# Side-chain substitutions at a nanobody interface with a lipocalin-like protein

The surface covered by the nanobody comprised several strands and adjoining loops of a lipocalin-like protein from *Sphingobacterium*, where an isoleucine-rich patch lay beside charged and polar side chains.

Target sequence: MITQLQKQYGGTWIDRKTTRCLQITFDNDQFVTIIDWTRKYQSREHGDVYKAYIKKDTLVMPEDKDHHAPYSEITIENNKLIYRTKSTGIQKISIWDKQVFSRK

Starting nanobody: QVQLVESGGGSVQAGGSLRLSCAASGYALSDAVVGWFRQAPGKEREGVAALSWSVGETYYADSVKGRFTVSLDNAKNTVYLQMNSLKPEDTALYYCAAYVRNLDGINPRKYTDYWGQGTQVTVSA

Structure prediction before any mutation:
Amino acid sequence: MITQLQKQYGGTWIDRKTTRCLQITFDNDQFVTIIDWTRKYQSREHGDVYKAYIKKDTLVMPEDKDHHAPYSEITIENNKLIYRTKSTGIQKISIWDKQVFSRK
Amino acid sequence: QVQLVESGGGSVQAGGSLRLSCAASGYALSDAVVGWFRQAPGKEREGVAALSWSVGETYYADSVKGRFTVSLDNAKNTVYLQMNSLKPEDTALYYCAAYVRNLDGINPRKYTDYWGQGTQVTVSA
Repeated sequence: MITQLQKQYGGTWIDRKTTRCLQITFDNDQFVTIIDWTRKYQSREHGDVYKAYIKKDTLVMPEDKDHHAPYSEITIENNKLIYRTKSTGIQKISIWDKQVFSRK
Repeated sequence: QVQLVESGGGSVQAGGSLRLSCAASGYALSDAVVGWFRQAPGKEREGVAALSWSVGETYYADSVKGRFTVSLDNAKNTVYLQMNSLKPEDTALYYCAAYVRNLDGINPRKYTDYWGQGTQVTVSA
């Protein structure tokens, strides 16, 4: 049972600038499922689906080199979902990128 | 399509200054991670400086700290590299690069690198 984190994170979030949407569903006390789509280009049912690990109050997506998906973390700050990604695509330089989402 | 165009290279005596510019089209640099790289003949390309506007974070290679400054002009969608106290060892072809979230939204976790053509900086003793 994960009621407090589910209340904080669960549901659908949007970055209205890009129309990128995240739907977060809790599988258990260790994992969530994220459906990630850009409304402008596709429906939710054709979105990218991936897992995140629950680490205290943070959702963690490990790096996936095979799909060029960098390490990422999701937190809640002031009722906004903060998606931070560790940028490693500029050779040997590691620097963070951030995208902010609001509840739908 | 994202395009990056460098300018501002040239020849200068040691101790001098140059300002490189990198104008972008097709993507707002404030939404990217941008960086400057350089490559001297016979050497590997190395990272010089980088900027993440969204996080407010900068990076500098040890060899340029205190001498080089990276900055972004959002209105012109242009990133700059101010190079002061130039040394002969700063001689290289300088490249601008941007690390950009997937533009078409299909694989939104995927990032792509875009590179400029390079601008030559030559520092004489």

All structures and effects reported here were computed by prediction, not measured. Numbering is sequential along each chain, and residues are the binder's unless assigned to the target. Each mutant was built on, and compared with, the best design so far.

## The strand around target Asp97 and its flanking loops

With isoleucine in place of Val33 and threonine in place of Lys110, predicted affinity climbed. In CDR1, Ile33 still lay against target Ile95 and Asp97 but lost target Ser87, while Thr110 in CDR3 retained target His68. These contacts did not explain the gain. Both substitutions were carried forward.

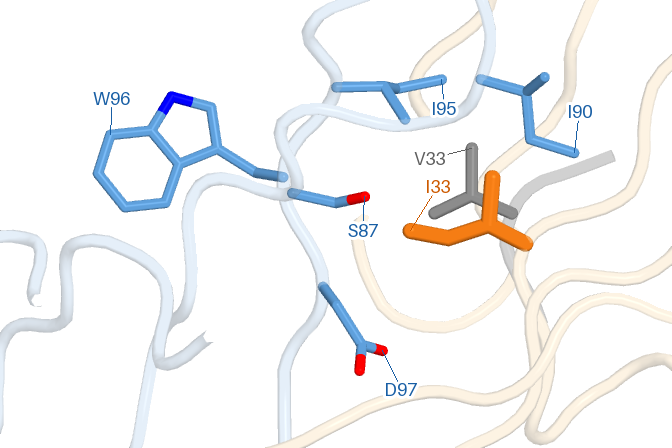
Isoleucine (orange) in place of Val33 (gray), with target Ile95 and Asp97 in blue. Only one of the repeated predictions is pictured each time, with dashes for its possible hydrogen bonds; the text counts only contacts that most of the models share.

The mutant with proline in place of Val55 and arginine in place of Asp104 was predicted to bind worse. Pro55 still covered target Trp96 to Lys98, and Arg104 met target Tyr41, but Ser54 lost its hydrogen bond to target Asp97. Proline may have reshaped this part of CDR2.

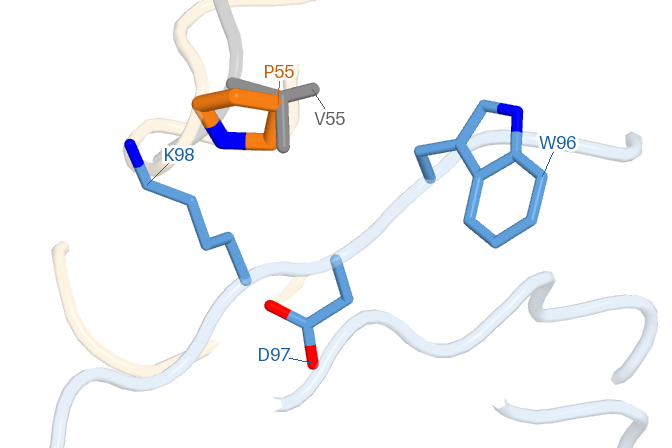
Proline in place of Val55, beside target Trp96, Asp97 and Lys98.

Introduced together, isoleucine in place of Ala97 and of Arg101 was a large setback for predicted binding. No reliable complex emerged. Ala97 had made no consistent contact, whereas Arg101 had formed a salt bridge with target Asp97 and a hydrogen bond with target Gln99, neither possible for an isoleucine side chain.

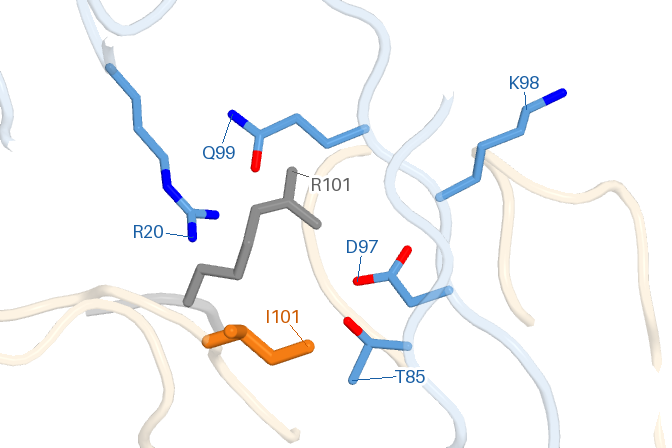
Isoleucine in place of Arg101, near target Arg20, Asp97 and Gln99.

For threonine in place of Ser52 and tyrosine in place of Asp113, computed affinity worsened. Ser52 had touched target Ile95 and hydrogen-bonded to the backbone of target Trp96; in a shifted pose, Thr52 met target Asp97 instead. Position 113 remained peripheral, so crowding by threonine's added methyl group was a plausible cause.

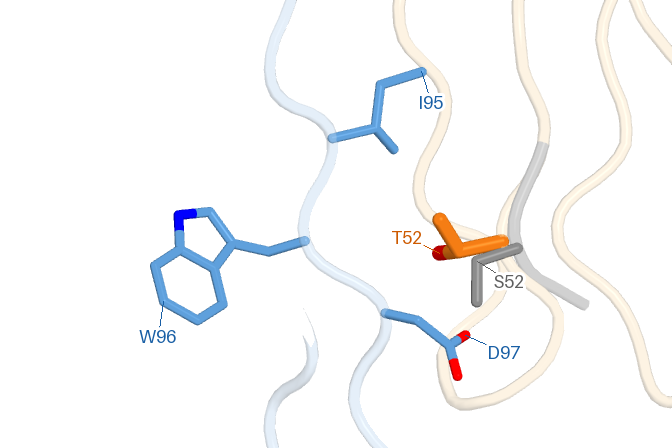
Threonine in place of Ser52 near target Ile95 to Asp97, with the old binder superposed on the new pose.

Modelled binding dropped sharply with aspartate in place of Tyr99 and glutamine in place of Arg109, and the binder could not be placed with confidence. Tyr99 had covered target Ser87, Gly89 and Ile90, and Arg109 had paired with target Asp48. Either a carboxylate beside the hydrophobic patch or the lost salt bridge could have been responsible.

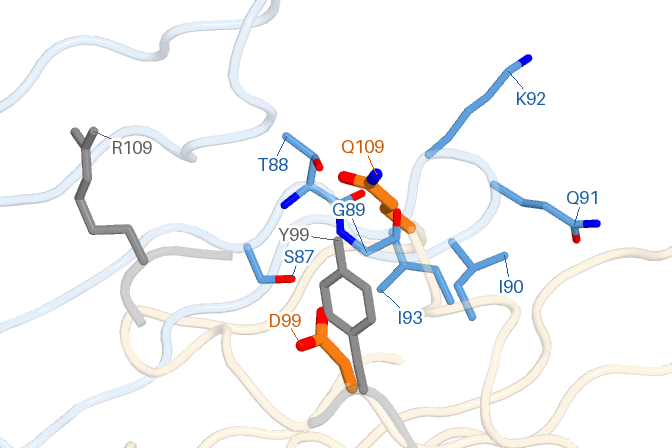
Aspartate in place of Tyr99 and glutamine in place of Arg109, superposed on the earlier pose, with target Ser87 to Ile93.

Glutamate in place of Arg101 and proline in place of Thr110 sent predicted binding steeply downward, leaving no dependable pose. The charge reversal presumably turned attraction to target Asp97 into repulsion, although proline may also have distorted the loop where Thr110 had met target His68.

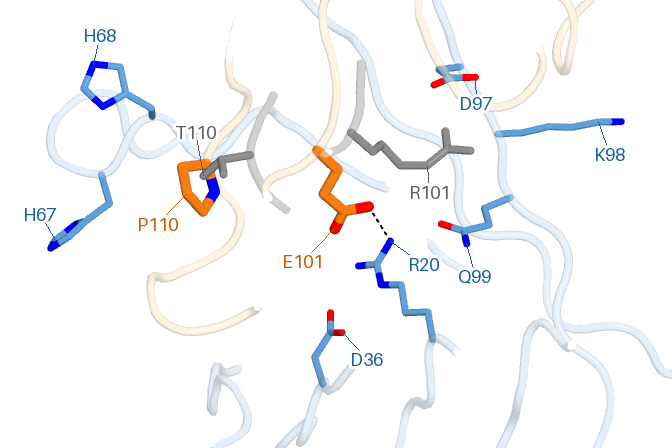
Glutamate in place of Arg101 and proline in place of Thr110, with target Arg20, His68 and Asp97.

Where phenylalanine stood in place of Ser54 and leucine in place of Thr58, predicted affinity fell markedly. Phe54 rested on target Lys98 and Val100 but lacked serine's hydrogen bonds to target Asp97 and Lys98. Position 58 only grazed target Ile95 before and after, suggesting that the lost polar bonds mattered.

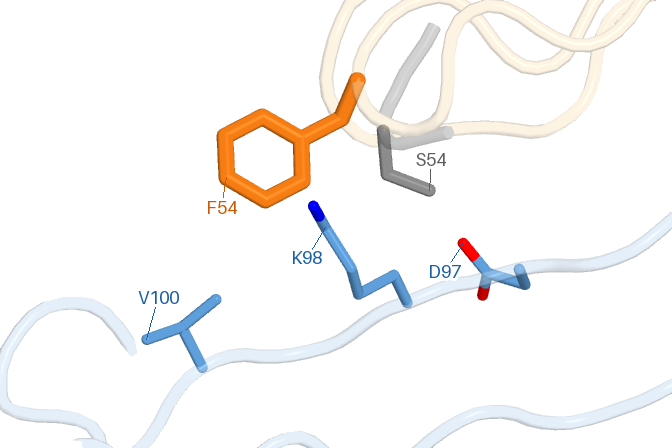
Phenylalanine in place of Ser54, beside target Asp97, Lys98 and Val100.

## The target Ile90 loop and the CDR3 footprint

The mutant with serine in place of both Tyr99 and Asn107 was predicted to bind better. Ser99 kept only target Ile90 among tyrosine's partners, while Ser107 hydrogen-bonded to target Asp48, where asparagine had made no stable contact. Framework Trp115 also reached target Gln91. The new bond may have helped, though neither substitution was isolated. Both were kept.

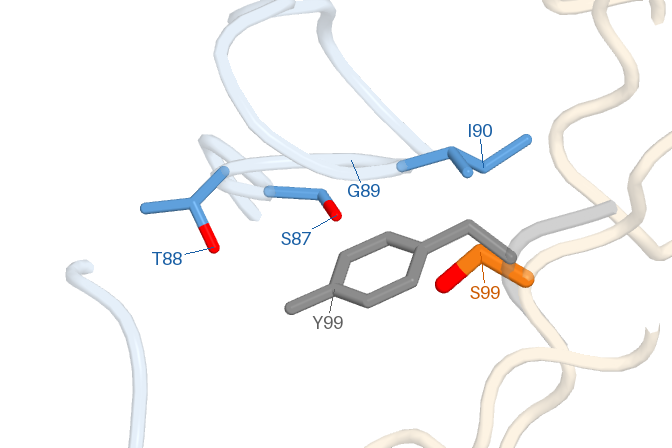
Serine in place of Tyr99, beside target Ser87 to Ile90.

Leucine in place of Ser99, with valine in place of Asp113, was a neutral change for predicted binding and was not adopted. Both positions still touched target Ile90, and Leu99 added target Gly89, but Trp115 left target Gln91. Extra hydrophobic surface apparently offered little here.

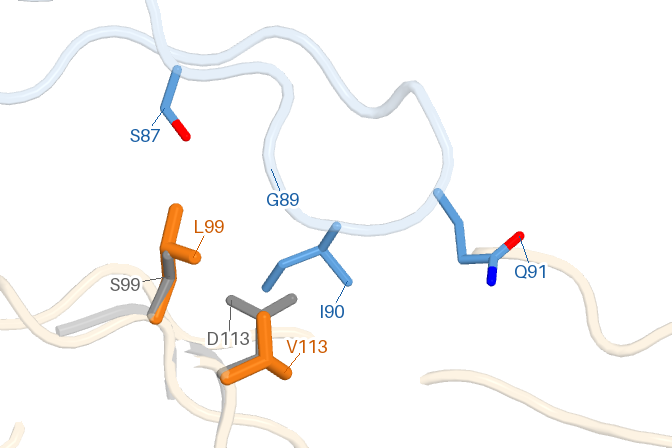
Leucine in place of Ser99 and valine in place of Asp113, near target Gly89 and Ile90.

With tyrosine in place of Asp31 and phenylalanine in place of Tyr111, computed affinity declined. Tyr31 touched target Lys17 without the former salt bridge. Phe111, lacking a hydroxyl, lost the hydrogen bond to target Asp97, as well as contact with target Pro70 and Thr85. Either polar loss could have contributed.

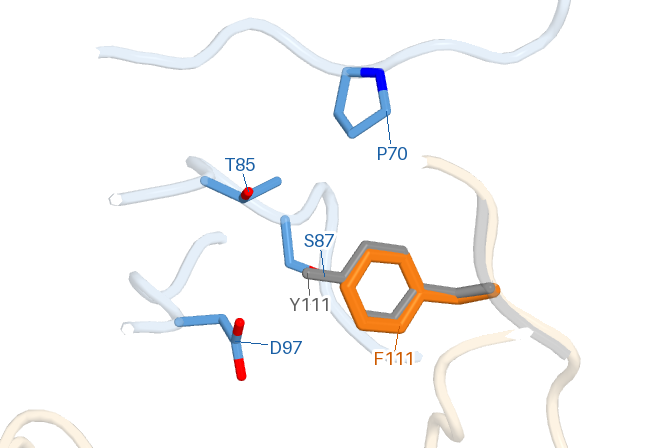
Phenylalanine in place of Tyr111, among target Pro70, Thr85 and Asp97.

Modelled binding dropped heavily with asparagine in place of Thr58 and histidine in place of Leu103. Leu103 had lain against target Thr18 and Arg20, its backbone bonded to target Thr38. His103 bonded to target Gln42 instead, Asn58 made no lasting contact, and the binder shifted. Leucine may therefore have helped to position CDR3.

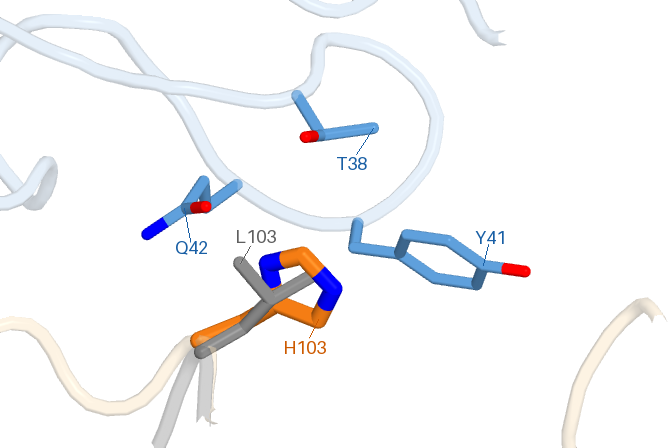
Histidine in place of Leu103 near target Thr38, Tyr41 and Gln42, with the old binder superposed on the new pose.

Glutamine in place of Glu57 and arginine in place of Ser99 left predicted binding about level, and neither was retained. Gln57 preserved the hydrogen bond to the backbone of target Trp96, which apparently needed no charge. Arg99 gained a hydrogen bond to target Ser87, perhaps offset by packing lost at Leu103 and Ser107.

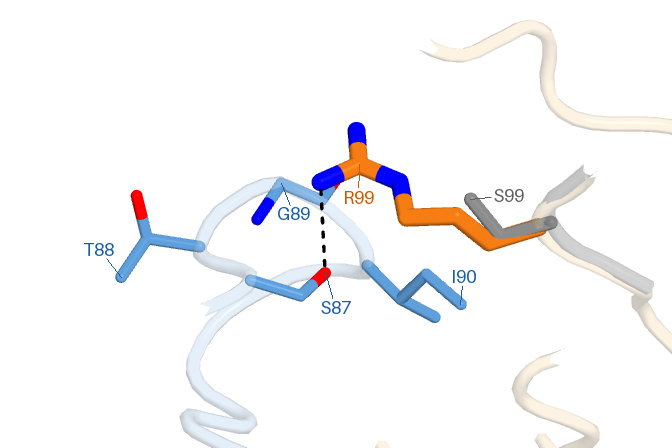
Arginine in place of Ser99, beside target Ser87 to Ile90.

## The strand edge and the interface rim

With leucine in place of Ser52 and tyrosine in place of Ala98, predicted affinity fell steeply. Leu52 touched target Trp96 without serine's hydrogen bond, and Ser54 lost bonds to target Asp97 and Lys98. Like the threonine mutant, this suggested little room at position 52. Tyr98 only brushed target Ile90, as alanine had, but might have disturbed the binder itself.

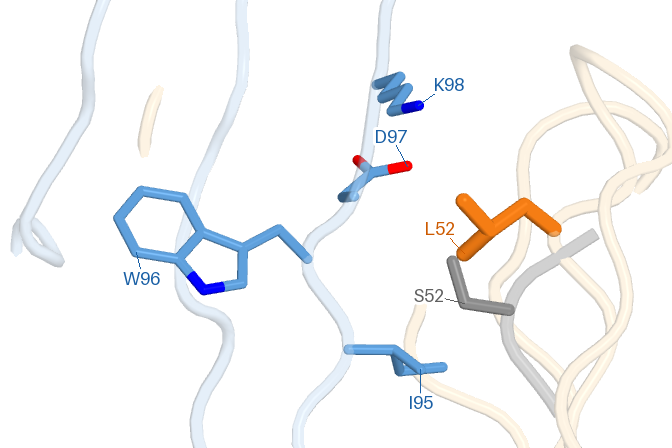
Leucine in place of Ser52, beside target Ile95 to Lys98.

The mutant with leucine in place of Ser99 and tyrosine in place of Gly105 was predicted to bind worse. Leu99 exchanged target Ile90 for target Gly89, and Tyr105 kept the backbone bond to target Gln42, but Leu103 left target Arg20. Since Leu99 had appeared in a neutral pair, losing glycine's flexibility seemed the likelier cause.

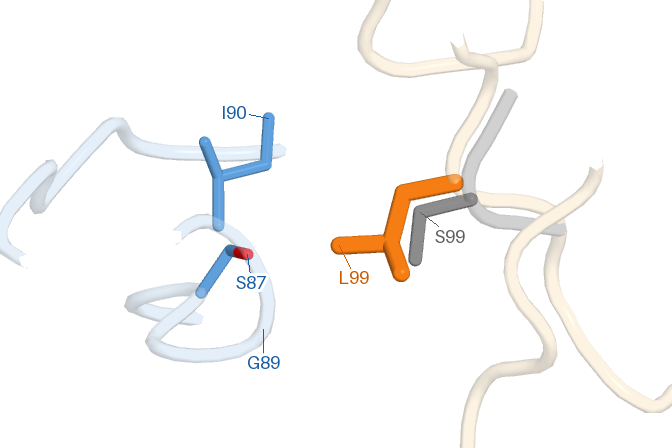
Leucine in place of Ser99, near target Ser87, Gly89 and Ile90.

Introduced together, methionine in place of Ser30 and tryptophan in place of Asp113 were neutral for predicted binding and were set aside. Met30 lost a marginal contact with target Lys17, while position 113 moved from target Ile90 to target Gly89. Both sites appeared tolerant of larger side chains.

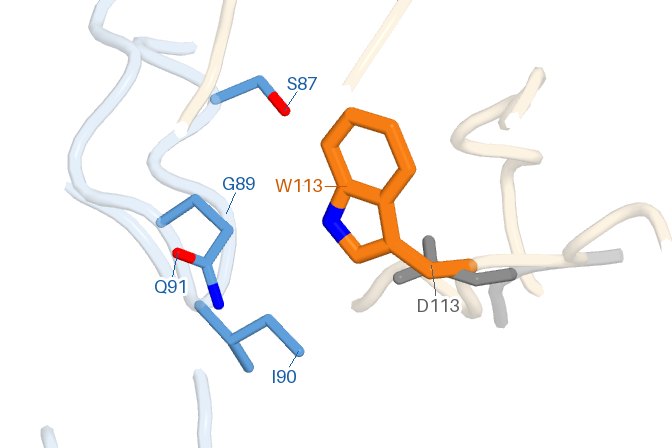
Tryptophan in place of Asp113, near target Gly89, Ile90 and Gln91.

For serine in place of Trp53 and proline in place of Ile106, computed affinity improved, and both were kept. Neither residue at position 53 engaged the target steadily. Ile106 had skimmed target Asp48, and Pro106 also skimmed target Gln42 and Gly47, while Pro108 gained contact with target Trp37. These modest changes explained little, although proline may have stiffened CDR3 favorably.

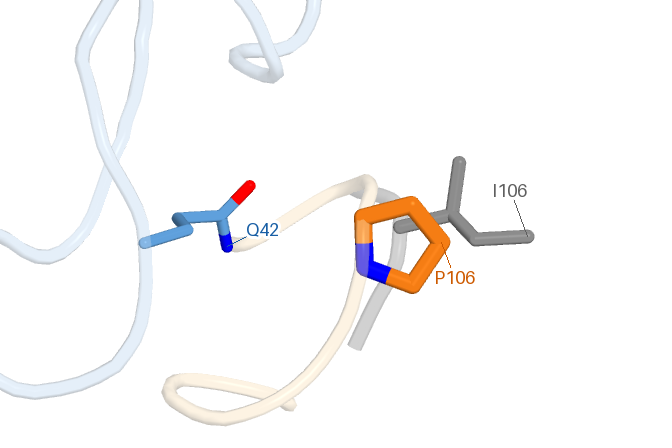
Proline in place of Ile106, near target Gln42.

## The interface as a whole

The best design overall: QVQLVESGGGSVQAGGSLRLSCAASGYALSDAIVGWFRQAPGKEREGVAALSSSVGETYYADSVKGRFTVSLDNAKNTVYLQMNSLKPEDTALYYCAASVRNLDGPSPRTYTDYWGQGTQVTVSA

It carried Ile33, Ser53, Ser99, Pro106, Ser107 and Thr110, had a confidently modelled interface, and was predicted to bind far better than the starting nanobody.

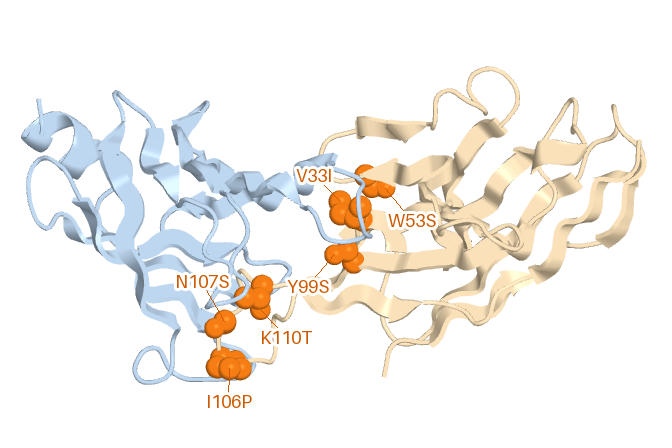
The final complex, with the target pale blue, the binder pale orange and side chains that differ from the start as orange spheres.

Because substitutions came in pairs, individual preferences remained inferences. The predictions favored surrounding target Asp97 with a positive charge at binder position 101 and hydroxyls at 54 and 111, with a small serine at 52 bonding to the neighboring target backbone. They retained hydrophobic cover of target Ile90, Ile93 and Ile95 by the binder's Ile33, Phe37, Ala50 and Tyr59, and a salt bridge from Asp31 to target Lys17. In CDR3, they favored Leu103, Gly105 and Pro106, with Ser107 and Arg109 engaging target Asp48.

Positions 99 and 113 accepted varied side chains, though added bulk brought no evident benefit. The predictions disfavored pairs that enlarged Ser52 or Ser54, placed proline at 55, or removed the charges and hydroxyls facing the target's aspartates.